The target was a DUF721 domain-containing protein from a Bacteroidota bacterium.

Target sequence: MKKGNQKTLGDAIEEYLKAFRLDGKLAETRAISSWEKLMGPAISKHTKSIYIKNKTLYISFDSAVLRKELSFAKDKIKSMLNKEAGIEVITEVFLS

Starting nanobody, numbered sequentially along the chain: EVQLVESGGGLVQAGGSLRLSCVASGITIKNDILAWYRQPPGNERDWVATILPRSTYYADSVKGRFTVSRDNAKNTLYLQMNSLEPEDTATYYCWDFYYDIWGQGTLVTVSS

This is the structural model for those sequences.
């Protein structure tokens, strides 16, 4: 068993880096989860997929009317989902 | 200062109607996305309806009975509630998507 109350400097750095990565992943999950909460079930039903990759939020819809209406609110979608995430996880929004 | 203020709640008998108002100040609601939510006593806040610039969406439980609309000149969001049921008893809140703000709520009580 490793020393119970002592850590090497390398151990401390590793724990910090893991916590930072997990915080980012959890924040992305909070952002995506808030979409359904904020827009409601009926609008969420028309959302075919939603995910974040390389700080770009990708959302696809099965309704051209909804996609067009939300295209006018890309900046607000980004701002609101980052607020729900607690940190900046989105810098661009792509609607398809 | 950005503010949403709901009004129009009250006591109504089942089958009755009420119109709720949500007056916005410090912001313009034209071309915004807004929603109505409600919180039944002792329960979580539930989504009721959302209005977008050219479309509206409703929870299944209120579809056909409730109508959301906006008056841009008065900077006011409305919820017309018809055929009210005791299960519609709740505090009703408006929410602005763009500014992510809530009103303080207005209580609707539907008696049988």
């Amino acid at each position: 068993m490793k020393k119970g109350n002592q850590k090497t400097l390398g151990d401390a750095i590793e724990e910090y880096l893991k916590a930072f990565r997990l915080d980012g992943k959890l924040a992305e999950t909070r952002a995506i989860s808030s979409w359904e909460k904020l827009m409601g079930p009926a609008i969420s039903k028309h959302t075919k997929s939603i995910y974040i990759k390389n700080k770009t939020l990708y959302i696809s819809f099965d309704s051209a009317v909804l996609r067009k209406e939300l295209s006018f609110a890309k900046d607000k979608i980004k701002s609101m989902l980052n607020k729900e995430a607690g940190i900046e996880v989105i810098t661009e929004v792509f609607l398809s | 200062e950005v503010q949403l203020v709901e009004s129009g709640g009250g006591l109504v008998q089942a089958g009755g109607s009420l119109r709720l108002s949500c007056v916005a100040s410090g912001i313009t609601i034209k071309n915004d996305i807004l929603a109505w939510y409600r919180q039944p006593p002792g329960n979580e806040r539930d989504w009721v309806a959302t209005i977008l610039p050219r479309s509206t969406y409703y929870a299944d439980s209120v579809k056909g009975r409730f109508t959301v609309s906006r008056d841009n000149a008065k900077n006011t969001l409305y919820l017309q509630m018809n055929s009210l049921e005791p299960e519609d008893t709740a505090t009703y809140y408006c929410w602005d998507f763009y500014y992510d703000i809530w009103g303080q709520g207005t209580l609707v009580t539907v008696s049988s």

All structures and changes in binding described here were predicted by computation, and none was measured.

The first design carried Y98E in the nanobody's CDR3, and predicted binding was essentially unchanged. Tyr98 had rested against the target's Lys76 and hydrogen-bonded to it through the backbone. Glutamate gave up the packing but kept that bond, suggesting that the ring contributed little in this setting. The starting sequence remained the template, the best design so far.

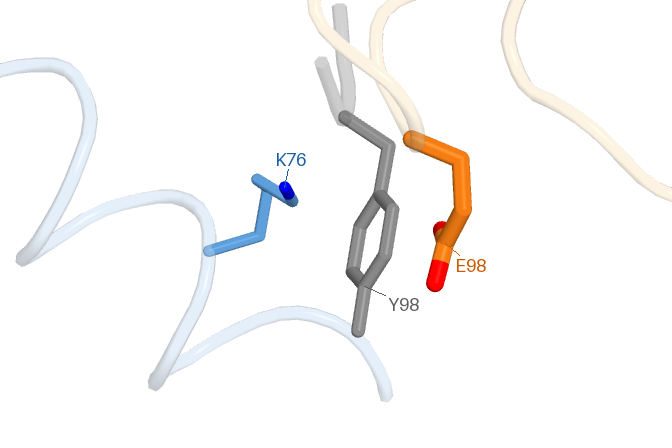
Y98E beside target Lys76, with the old side chain gray, the new one orange and target residues blue. The close-ups each come from a single predicted structure, whose polar contacts are dashed; the discussion ignores those that don't recur across predictions.

Combining P53D in CDR2 with F97Y in CDR3 made the modelled interaction much weaker. No reliable bound arrangement emerged. In the template, Pro53 had grazed the target's Glu69, while Phe97 lay against Met39, Lys76, Ile77 and Met80. An acid near Glu69 or a hydroxyl in that largely nonpolar patch could each have been costly, but their effects could not be separated.

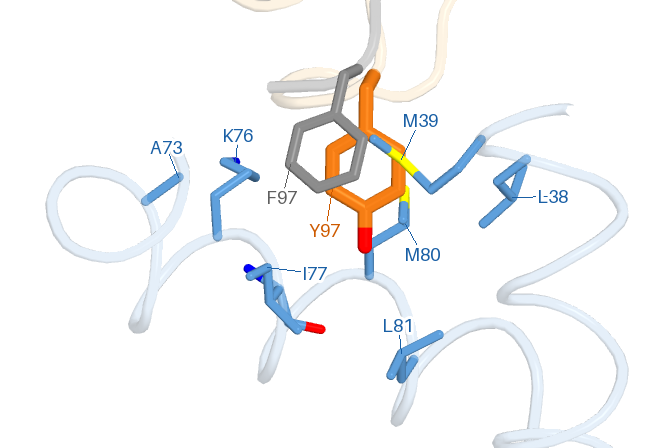
F97Y laid onto the template's pose, near target Leu38, Met39, Lys76, Ile77 and Met80.

With P53H alone, predicted affinity held steady. His53 made a backbone hydrogen bond to the target's Glu69, while the binder's Asp100 lost its packing against Lys83. Proline was apparently not essential here, but the template was retained.

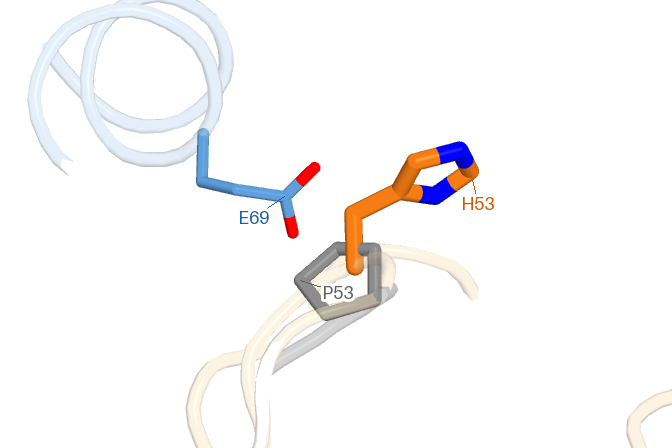
P53H beside target Glu69.

The CDR3 mutation Y99R also left predicted binding about where it was. Neither tyrosine nor arginine made lasting contact with the target. Elsewhere, the binder's framework Tyr37 lost its hydrogen bonds to the backbone of target Lys37 and Leu38, which hinted that these were dispensable. The mutation was not kept.

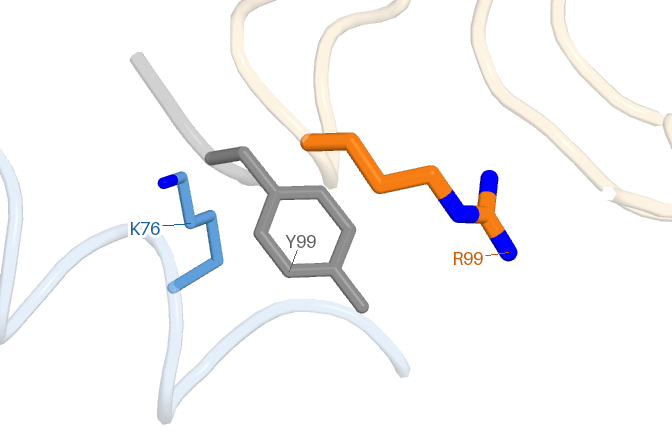
Y99R near target Lys76.

The next design paired F97S with D100N in CDR3 and was predicted to bind far better. Ser97 exchanged phenylalanine's broad nonpolar contact for a hydrogen bond to the backbone of the target's Leu38. Asp100 had formed a salt bridge with Lys83 but also sat near the like-charged Glu84, whereas neutral Asn100 had no persistent partner. The new hydrogen bond, relief of repulsion or both may have helped, and neither mutation could take the credit alone. This design became the template.

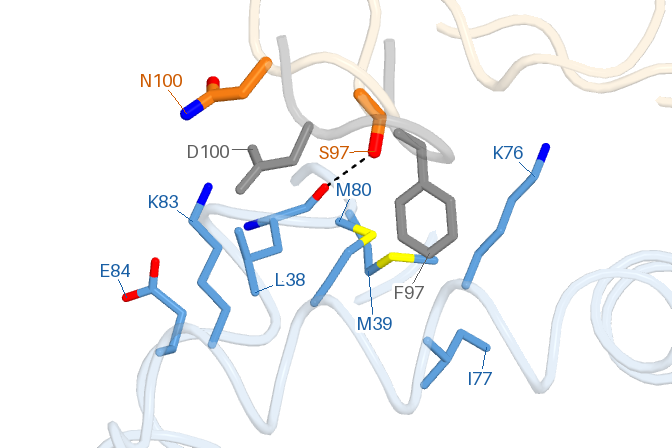
F97S and D100N with target Leu38, Met39, Lys76, Ile77, Met80, Lys83 and Glu84.

On this background, Y57L in CDR2 decreased predicted affinity. Tyr57 had spanned the target's Ala42 and His46, but leucine reached only Ala42. The broad aromatic ring probably covered this helical surface better, and a new contact between the binder's Arg54 and target Phe72 did not compensate. Tyrosine stayed.

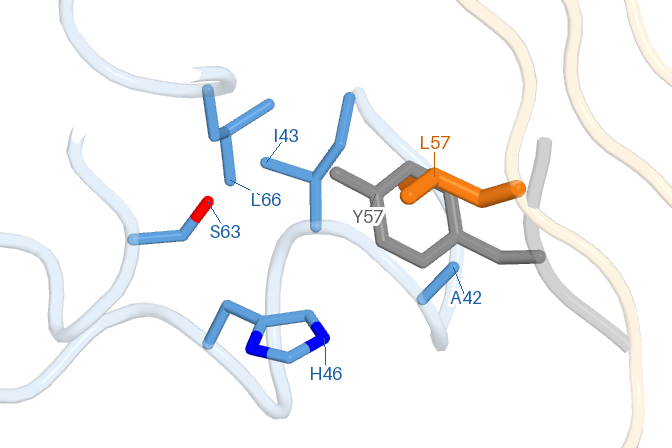
Y57L with target Ala42, Ile43 and His46.

S55R, also in CDR2, made no appreciable difference to the modelled interaction. Serine's hydrogen bond to the target's Glu69 gave way to arginine packing against Val65, with no salt bridge to the nearby acid. One modest contact seemed to have replaced another, and the template stood.

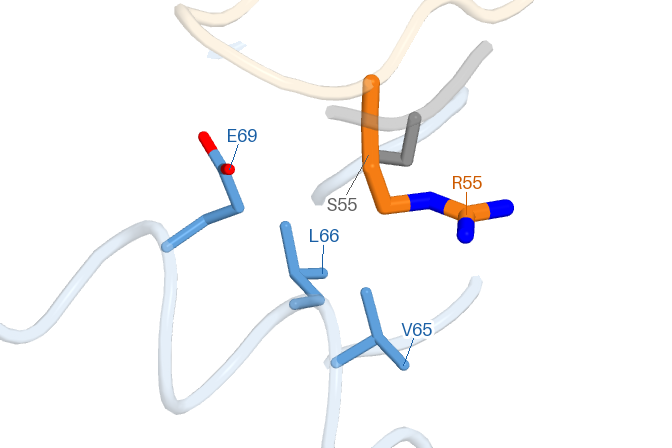
S55R with target Val65, Leu66 and Glu69.

Predicted binding was stronger when Y98W was introduced. Tyrosine had touched only the target's Lys76, whereas the larger indole also reached Met39, Ala73 and Met80, covering much of the surface once occupied by Phe97. Flexible methionines and the aliphatic part of a lysine make good partners for an aromatic face. This packing plausibly outweighed the loss of a salt bridge between the binder's Asp32 and Lys76, and Trp98 entered the template.

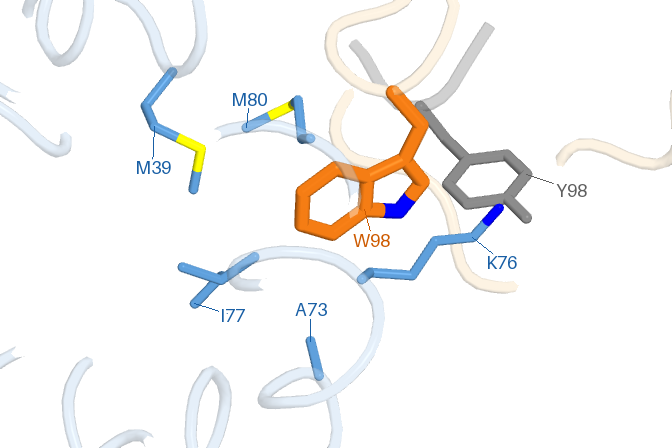
Y98W with target Met39, Ala73, Lys76, Ile77 and Met80.

Together, the CDR2 mutations T50L and Y57I were predicted to diminish binding sharply. Thr50 and Tyr57 had both met the target's Ala42, with the tyrosine extending to His46, but the variant could not be placed on the target with any certainty. Loss of the ring may have hurt, as it seemed to with Y57L, and Leu50 may have crowded the site. Both were discarded.

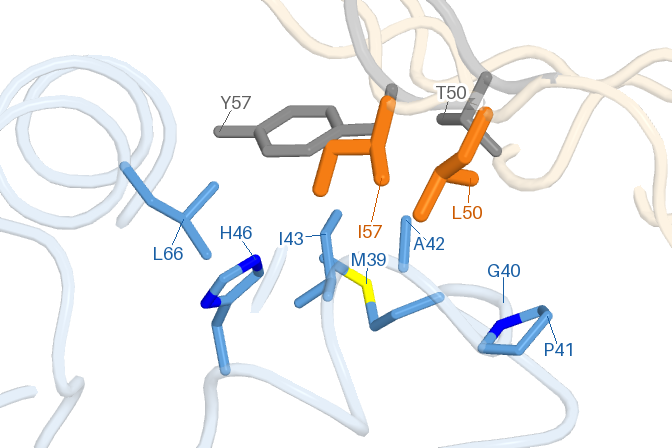
T50L and Y57I laid onto the template's pose, near target Ala42, Ile43 and His46.

W95H, at the base of CDR3, increased predicted affinity. Trp95 had lain across the target's Leu38, Met39 and Gly40, and histidine kept only the Leu38 contact. However, the binder's Ile33 now reached Met39 and Asn100 reached Leu38, although Tyr57 left His46. The smaller ring may have allowed its neighbors to settle closer to the target. His95 was carried forward.

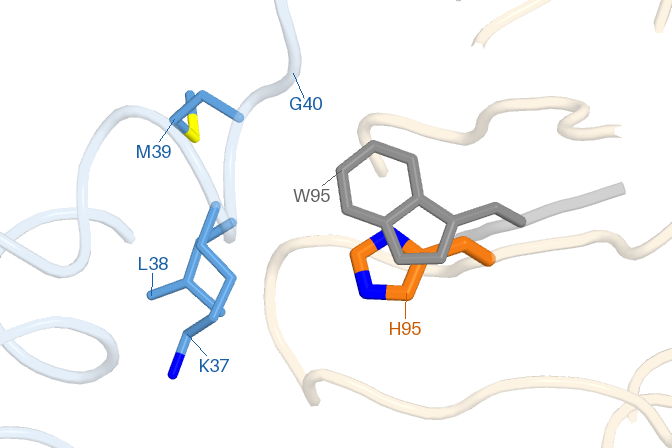
W95H with target Lys37, Leu38, Met39 and Gly40.

The design bearing W98D was predicted to bind much worse. In the template, Trp98 covered the target's Met39, Ala73, Lys76, Ile77 and Met80. Aspartate contacted only Lys76, forming a salt bridge, while the binder's His95 lost Leu38 and Tyr99 lost a hydrogen bond it had come to make with Lys76. An ion pair appeared to be a poor substitute for burying the nonpolar patch, so tryptophan was retained.

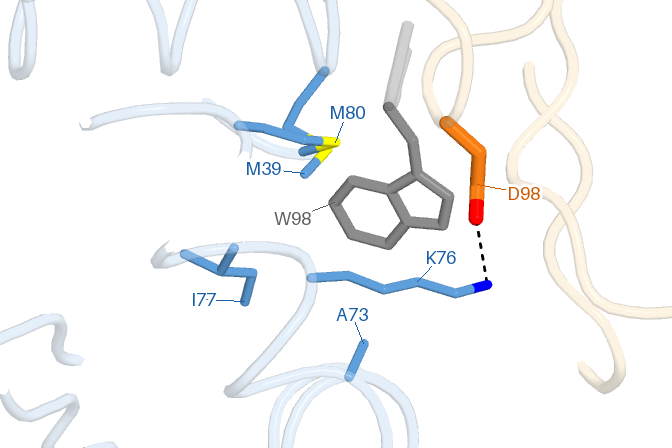
W98D with target Met39, Ala73, Lys76, Ile77 and Met80.

S55T had a neutral effect on predicted binding. Threonine preserved the backbone and side-chain hydrogen bonds that serine was making to the target's Glu69, as might be expected of another small hydroxyl residue. The binder's Tyr57 regained His46 without evident benefit, and Ser55 was kept.

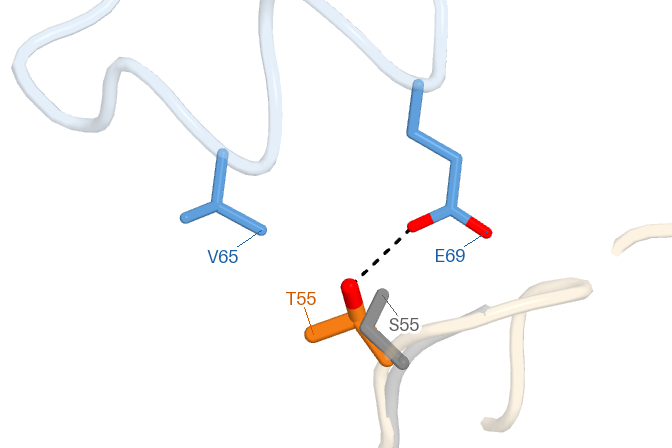
S55T with target Val65 and Glu69.

When S97L and W98L were made together, the modelled interaction became far weaker. Leu97 lay against the target's Leu38 and Met39 but could not reproduce serine's hydrogen bond, and Leu98 touched only Lys76. The binder's Asp32 and Asn100 gained polar contacts, while Ile33, Leu52 and His95 lost nonpolar ones. Hydrophobicity alone did not seem enough to replace the original pair, and the template was unchanged.

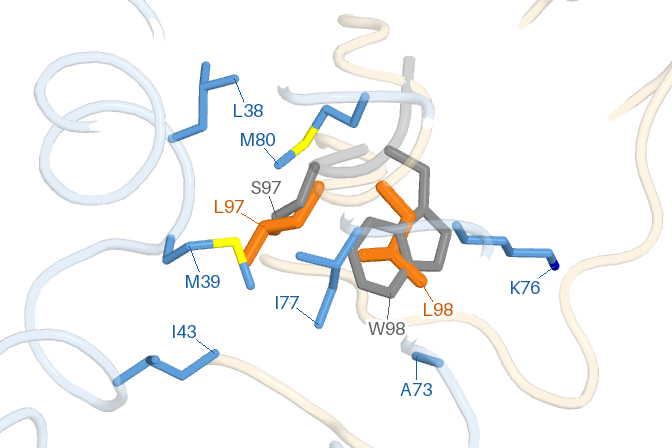
S97L and W98L with target Leu38, Met39, Ala73, Lys76, Ile77 and Met80.

S97L by itself was also predicted to diminish binding, though less severely. Leucine again traded the hydrogen bond to target Leu38 for packing, and the binder's Ile33, Leu52 and His95 again lost contacts, suggesting that its bulk shifted the fit. The milder outcome implied that W98L had added to the damage in the double mutant. Serine stayed in place.

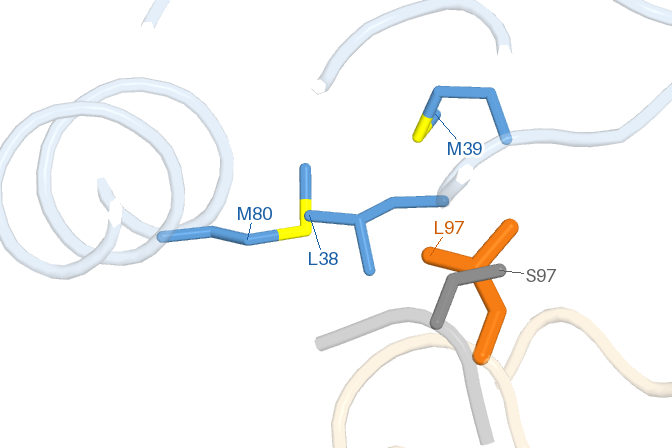
S97L with target Leu38, Met39 and Met80.

Predicted affinity decreased with the combination of S97G and Y99H. Glycine only brushed the target's Leu38, Met39 and Met80, and histidine did not maintain Tyr99's hydrogen bond to Lys76. Each mutation thus removed a polar link, so either could have been responsible, and Trp98 reaching target Leu70 did not offset the loss. Neither was adopted.

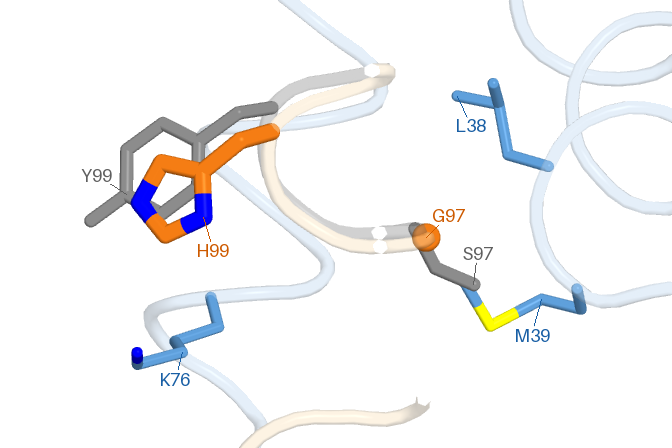
S97G and Y99H with target Leu38, Met39 and Lys76.

W98E made predicted binding much weaker. Glutamate touched the target's Lys76 and Met80 but abandoned Met39, Ala73 and Ile77, and new polar contacts from the binder's Asn31, Asp32 and Asn100 did not make up for it. Glutamate had been tolerated here in the first design, perhaps because Phe97 then covered the nonpolar patch. With serine at 97, that job appeared to fall to position 98.

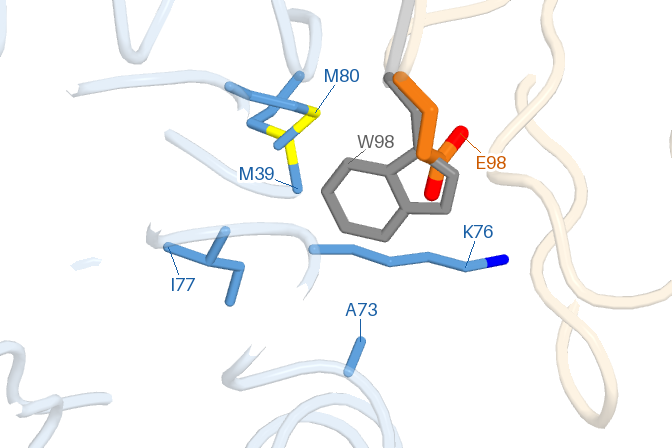
W98E with target Met39, Ala73, Lys76, Ile77 and Met80.

The best design overall was therefore the template carrying W95H, F97S, Y98W and D100N. It was predicted to bind far better than the starting nanobody, with a confidently modelled interface.

Final sequence: EVQLVESGGGLVQAGGSLRLSCVASGITIKNDILAWYRQPPGNERDWVATILPRSTYYADSVKGRFTVSRDNAKNTLYLQMNSLEPEDTATYYCHDSWYNIWGQGTLVTVSS

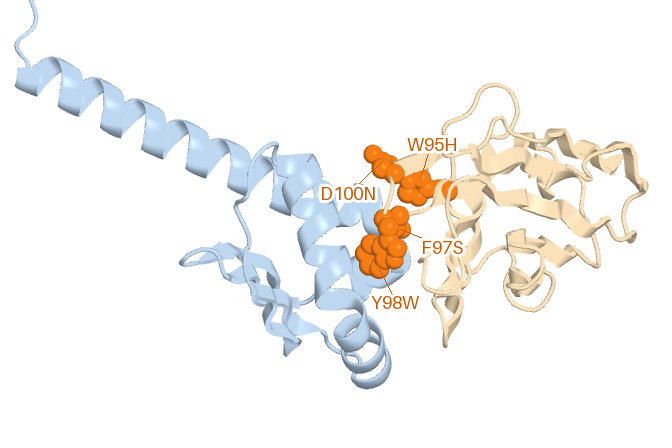
The final complex, with the target pale blue, the binder pale orange and side chains that differ from the start shown as orange spheres.

On this target, the predictions favored a large aromatic side chain at binder position 98, covering the helical patch of Met39, Ala73, Lys76, Ile77 and Met80. Beside it they favored a small hydrogen-bonding residue at 97, directed at the backbone of target Leu38, and histidine over tryptophan at 95. Neutral Asn100 and a Tyr99 bonded to target Lys76 belonged to the preferred arrangement, although their individual benefits were not established. In CDR2, tyrosine was preferred at 57 over the target's Ala42, while binder residues 52 to 55 gathered around Glu69, with some latitude at 53 and 55. The binder's Ile33 and Trp47 added nonpolar contact along the target's stretch from Met39 to Ile43.

The predictions disfavored acids or leucine in place of Trp98, leucine in place of Ser97, and aliphatic replacements for Tyr57. Salt bridges to Lys76 did not rescue designs that left the neighboring nonpolar surface uncovered, and extra bulk was favored only where it appeared to fit.